# Substitutions in a minibinder against a Wallemia mellicola protein

The target was a ubiquitin-like domain-containing protein from Wallemia mellicola, or possibly one domain of it.

Target sequence: MSNSELDIHCPRLIRVFVRTTQPYDAYSFDKGLPSKDEYDILAGPNTTIRELLLLLQKSLPENLRHPRSIYGVHSIYVDMKSMYHKERDLGRYSLSVKNYSDKYDDQSTLDEARIYPGDYLSVHLQLPYSGSRRPPSGPPGRRPPVDNGYSRR

Starting binder sequence: MDVDRFIKEVDLPENAEVEVEEYYDEEEDIEFTVYFIEINGHLSMVLFVEDEDGYLLNVIGQPMKEEVHEEFDSLDDMIDRAIEAVKKYVKRVQ

Computed backbone of the complex, before any changes:
């Protein structure tokens, strides 16, 4: 149903740029597209923000797919008066929660959020362990480390 | 690393949903504990790290852009800071 509506309304390739560190701002796009962090998502005006982020998540490398991550999303567009890129904050989203009330909740469509063809999305992906200098590489566990102390510093 | 005092003293509201993950990196000798706190559809993540250099606290929340990223020599100081940060978050999402 929603996919057929997207087909009818000419779905577009939405170019999404993802960083876990300092997110791309509008100035970054004035210098050139940061293509190494680009993910292209096929979506239409009736696609919700949540649906777009779920599609993005599927495209991410496995080490970036923690279910509790927070997605900070800005739209990047060309201001027709200045001809420079500008950014607009859409919100911060988690796919592990069902409801969020902000300017554009995760059930808002791309049309309702005024994300048009040619706009980019800049996503700040915040993983649960990203503040650590050496984030864990293995699956998390609930068991504490061996408590006899001989290998802990 | 025992951060249980954090969850005991932060005094979360009844509708808070809390999950915890713990991880130990044997190669680097780093302990991680992260709390996921959901209140009214807003997620906060509280990461406690202990390594050879000391303690690191990272607090991230959906409804606020203010983040905590601070280092400590003392476990209790780190826990006190986490409690302070999360109490502010709770007030904002109530």
């Amino acid at each position: 149903m929603s996919n057929s509506e997207l087909d009818i309304h000419c779905p577009r390739l939405i170019r999404v740029f993802v960083r876990t560190t300092q997110p791309y701002d509008a100035y970054s796009f004035d210098k050139g597209l940061p293509s190494k962090d680009e993910y292209d998502i096929l979506a239409g005006p009736n696609t919700t923000i949540r649906e777009l982020l779920l599609l993005l998540q599927k495209s991410l490398p496995e080490n970036l797919r923690h279910p509790r991550s927070i997605y900070g999303v800005h739209s990047i567009y060309v201001d027709m008066k200045s001809m420079y890129h500008k950014e607009r904050d859409l919100g911060r989203y988690s796919l592990s929660v069902k409801n969020y009330s902000d300017k554009y909740d995760d059930q808002s469509t791309l049309d309702e959020a005024r994300i048009y063809p040619g706009d980019y999305l800049s996503v700040h992906l915040q993983l649960p362990y990203s503040g650590s200098r050496r984030p864990p590489s293995g699956p998390p566990g609930r068991r504490p480390p061996v408590d006899n102390g001989y290998s802990r510093r | 690393m025992d951060v249980d005092r954090f969850i005991k003293e932060v005094d979360l509201p009844e509708n808070a949903e809390v999950e915890v993950e713990e991880y130990y990196d044997e190669e680097e000798d780093i302990e991680f504990t992260v709390y996921f706190i959901e209140i009214n559809g807003h997620l906060s993540m509280v990461l406690f790290v202990e390594d050879e250099d000391g303690y690191l606290l990272n607090v991230i929340g959906q409804p606020m852009k203010e983040e905590v990223h601070e280092e400590f020599d003392s476990l209790d100081d780190m826990i006190d800071r986490a409690i302070e940060a999360v109490k502010k978050y709770v007030k904002r999402v109530q």

All structures and outcomes here were predicted rather than measured, and real binding may differ.

## 1. V20I/F36Y

As a result of V20I/F36Y, predicted affinity fell sharply. Binder V20, in strand 1, had made no steady target contact, while F36, in strand 2, had rested against target H66, R68 and P128. The variant could not be placed reliably on the target, so neither substitution could be singled out.

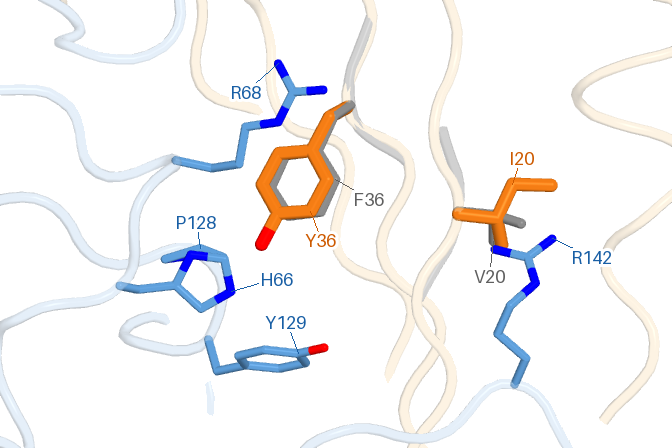
V20I/F36Y overlaid on the earlier pose near target H66, R68 and P128, with old side chains gray, new ones orange and target residues blue. Throughout, dashed lines are the polar contacts of just the one model drawn; the text follows the consensus of the predictions, so the two can differ.

## 2. E28R/Q62E

In the E28R/Q62E variant, the modelled bond with the target was much weaker than in the running best. Binder loop residue E28 had formed a salt bridge with target R134, and Q62, in another loop, had touched target I70 and hydrogen-bonded with R92. No dependable pose emerged. Facing arginine with arginine, or putting a charge beside isoleucine, could each have been costly.

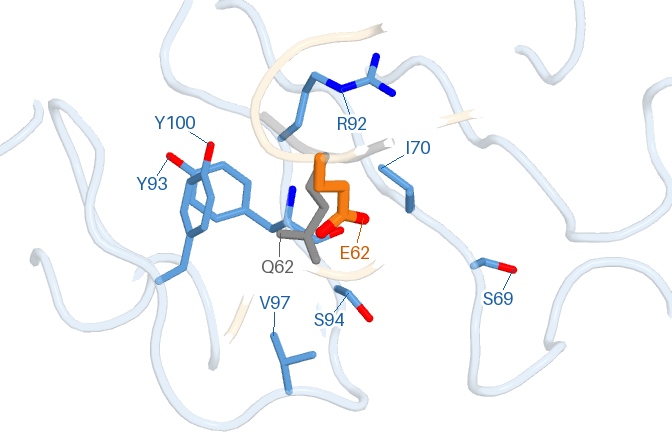
Q62E overlaid on the earlier pose, with target I70, R92 and Y93.

## 3. L43Y/Q62D

The L43Y/Q62D binder was predicted to underperform the running best by a wide margin. Its placement was uncertain. Binder L43, in strand 3, had lain against target R68 and S94, where tyrosine may have been too bulky. An acid at binder position 62 again accompanied a large loss, although neither acid was tested alone.

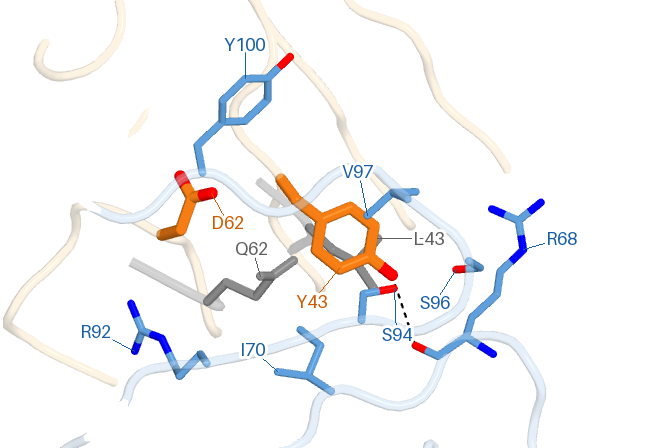
L43Y/Q62D with target R68, I70, R92 and S94.

## 4. G41L

With G41L, computed affinity dropped steeply. Binder G41 sat in a loop, just grazing target V97, N99 and Y100, and the leucine variant had no reliable pose. Glycine fits tight spaces and permits backbone angles that other residues resist, and either property might have mattered.

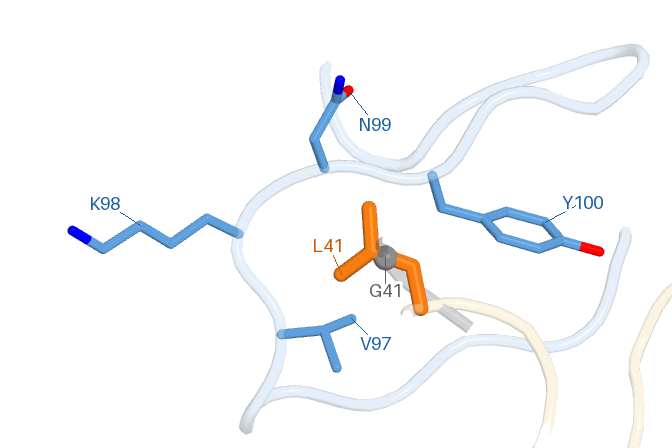
G41L overlaid on the earlier pose, with target V97, N99 and Y100.

## 5. G41I

In the G41I variant, binding was expected to be far weaker than in the running best. Again the complex could not be modelled with confidence. Leucine and isoleucine branch differently, so their shared result suggested that this binder loop could not take a large aliphatic side chain.

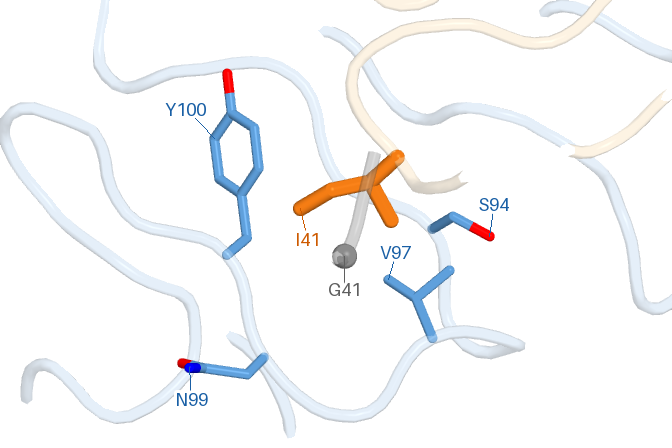
G41I overlaid on the earlier pose, with target S94, V97, N99 and Y100.

## 6. M45H/L56F

The M45H/L56F binder outperformed the running best in prediction and replaced it. In strand 3, binder H45 kept methionine's contacts with target I70 and P128, reached S69 and hydrogen-bonded to the R68 backbone. In strand 4, binder F56 settled against target G131 and S132, which leucine had only brushed. Histidine's polar ring and phenylalanine's broad face could both have helped.

Elsewhere, binder D25 gained hydrogen bonds to target S137, and binder I60 met target I70. Binder Q62 lost its contact with I70 and its hydrogen bond to the R92 backbone.

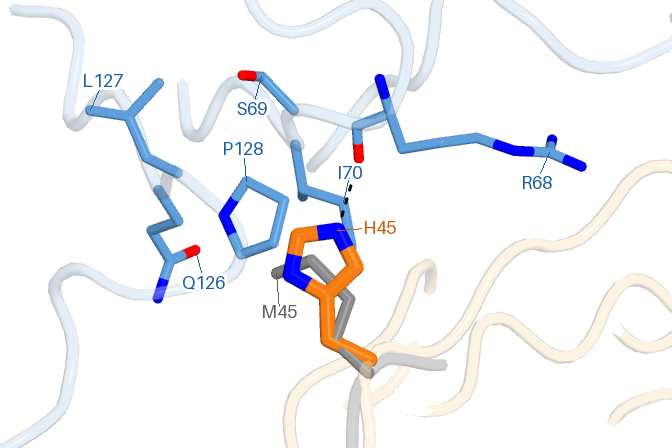
M45H with target R68, S69, I70 and P128.

## 7. Q62T

As a result of Q62T, predicted affinity increased, and the substitution was carried forward. Binder Q62 had by then been resting on target R92 and Y93; threonine kept both and recovered I70. Its short, neutral, methyl-bearing side chain probably suited this partly hydrophobic spot. The gain came despite losses elsewhere, including a salt bridge between binder E67 and target R92.

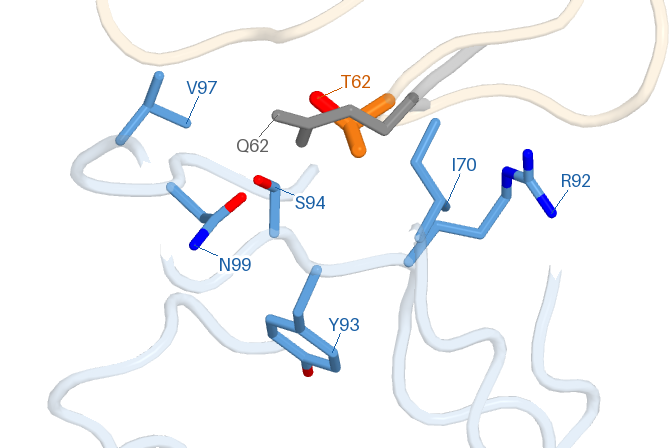
Q62T with target I70, R92 and Y93.

## 8. H42Y/E67D

In the H42Y/E67D variant, the computed bond was stronger than in the running best, and both substitutions were kept. Binder Y42, in strand 3, lay against target Y100, as histidine had. Binder loop residue D67 formed a salt bridge with target R92, where E67 no longer had a steady partner. Binder E52 also paired with target R134. A larger ring or better-placed charges might explain the gain.

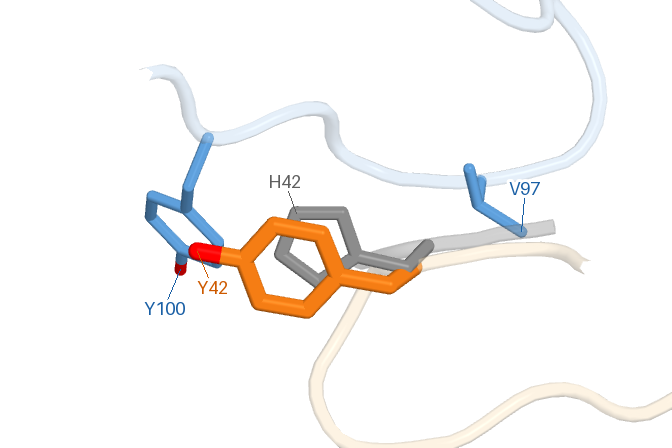
H42Y with target V97 and Y100.

## 9. E19D/E21Y/D67E

The E19D/E21Y/D67E binder was predicted to fall far below the running best. In strand 1, binder E19 had touched target R68, while E21 had formed a salt bridge with R68 and a hydrogen bond with target Y129. No trustworthy pose remained. Tyrosine removed the charge at position 21, and D67E undid the shortening that had accompanied pairing with target R92, but their effects could not be separated.

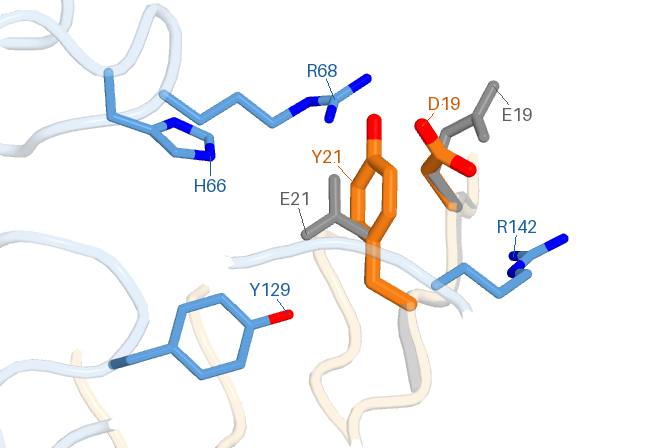
E19D/E21Y overlaid on the earlier pose, with target H66, R68 and Y129.

## 10. N40G/D67P/E71V

With N40G/D67P/E71V, modelled affinity decreased. Binder loop position 40 lost a marginal contact with target Y100, and P67 could not pair with target R92. In strand 5, binder E71 gave up its salt bridge with target R133, and valine touched R134 instead. The pose shifted, and binder D51 and E52 lost their salt bridges too. Removing acids from an arginine-rich interface was a plausible cause.

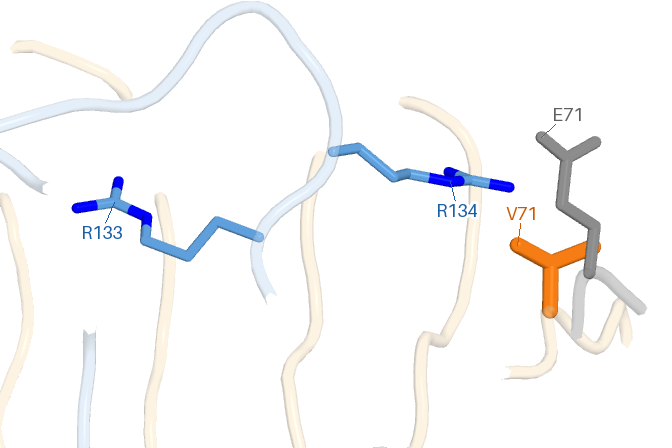
E71V with target R133 and R134.

## 11. Y24V/F36Y/E38D

In the Y24V/F36Y/E38D variant, predicted binding was weaker than in the running best. Binder position 24, in strand 1, had no steady contact before or after. In strand 2, binder Y36 still met target R68 and P128, and binder D38 still met target V97. The pose shifted, however, and binder F56 and E71 lost packing against target R133. The local contacts did not explain the decline.

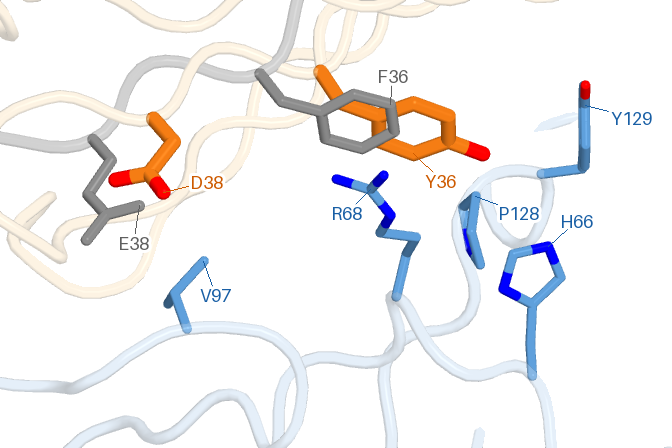
F36Y/E38D with target R68, V97 and P128.

## 12. D25N/D29E

The D25N/D29E binder underperformed the running best in prediction. Binder D25, in strand 1, had hydrogen-bonded to target S137, whereas N25 found no steady partner. Binder position 29, in strand 2, made no lasting contact in either form. An amide accepts hydrogen bonds less strongly than a carboxylate, which may explain the loss, though D29E could have contributed.

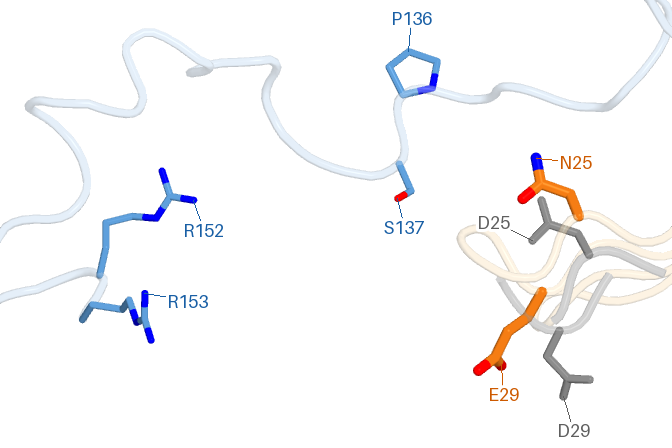
D25N/D29E with target P136, S137, R152 and R153.

## 13. E26Q

After E26Q, expected affinity held about level, and the running best stayed unchanged. Neither side chain at this binder loop position engaged the target steadily, so its charge seemed dispensable. Binder E27 gained a hydrogen bond to target S137, while binder E52 lost its salt bridge with target R134.

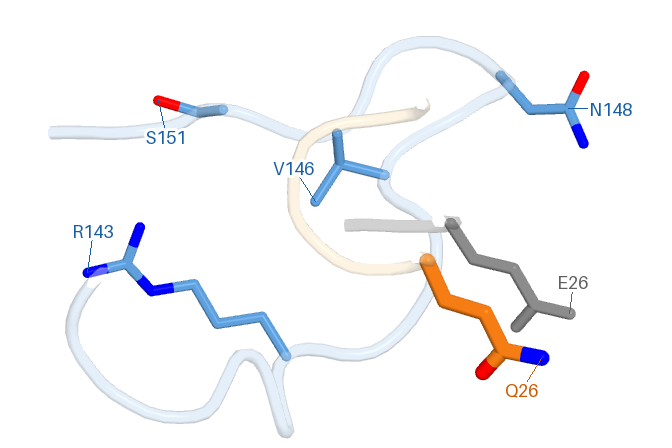
E26Q with target R143, V146, N148 and S151.

## 14. E71R

In the E71R variant, the modelled bond was far weaker than in the running best. Binder E71 had lain against target R133 and paired with its charge; arginine made no steady contact. The salt bridges from binder D51 to target R133 and from binder E52 to target R134 also vanished, as in the variant containing E71V. The acid probably helped anchor this arginine-rich loop, which a positive charge would repel.

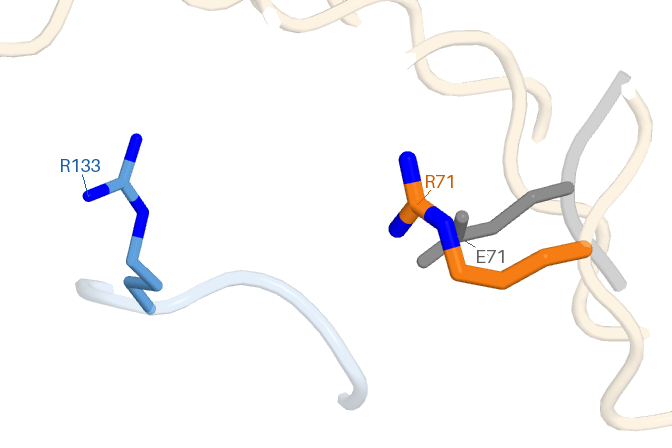
E71R with target R133.

## 15. F32L/N58K/G61N

The F32L/N58K/G61N binder was predicted to outperform the running best and took its place. In strand 2, binder L32 kept phenylalanine's contact with target Y129 but exchanged S132 and P136 for P140. In strand 4, binder N58 had touched target G131, whereas K58 hydrogen-bonded to the backbone of target L127 and S130. Binder N61 preserved glycine's backbone hydrogen bond to target R92. Lysine's long reach to backbone carbonyls was a plausible benefit, but no substitution was isolated.

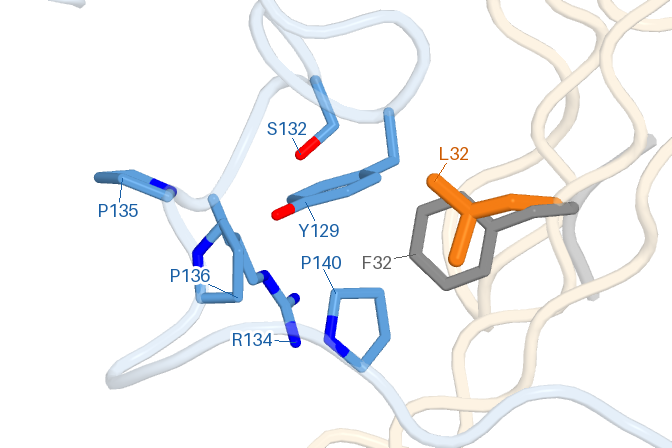
F32L with target Y129, S132, P136 and P140.

## The resulting binder

The best design overall carried F32L/H42Y/M45H/L56F/N58K/G61N/Q62T/E67D. It was predicted to bind far better than the starting binder, with a confidently modelled interface.

Final binder sequence: MDVDRFIKEVDLPENAEVEVEEYYDEEEDIELTVYFIEINGYLSHVLFVEDEDGYFLKVINTPMKEDVHEEFDSLDDMIDRAIEAVKKYVKRVQ

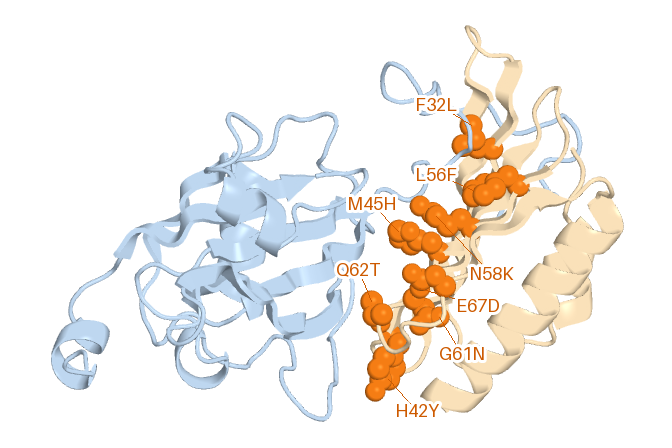
The whole final complex, with the target pale blue, the binder pale orange and side chains that differ from the start as orange spheres.

## What the target asks of a binder

The predictions favored acids facing the target's arginines: binder E71 and D51 at R133, E28, E52 and D53 at R134, E38 at R68, and D67 at R92. The clearest evidence was for E71.

They also favored a largely nonpolar strand surface, with binder L32, F36, L43 and I60 covering target Y129, P128, V97 and I70, and aromatic Y42 and F56 against target Y100 and G131–S132. Binder H45 and K58 supplied hydrogen bonds to the target backbone, though each arrived with other substitutions. Small, neutral threonine at position 62 was the only substitution that improved predicted binding on its own.

The predictions disfavored large aliphatic residues at binder position 41 and arginine at 71. Less certainly, because they appeared only in combinations, they argued against acids at 62, tyrosine at 21, 36 or 43, and removing the negative charge at 25, 28 or 67.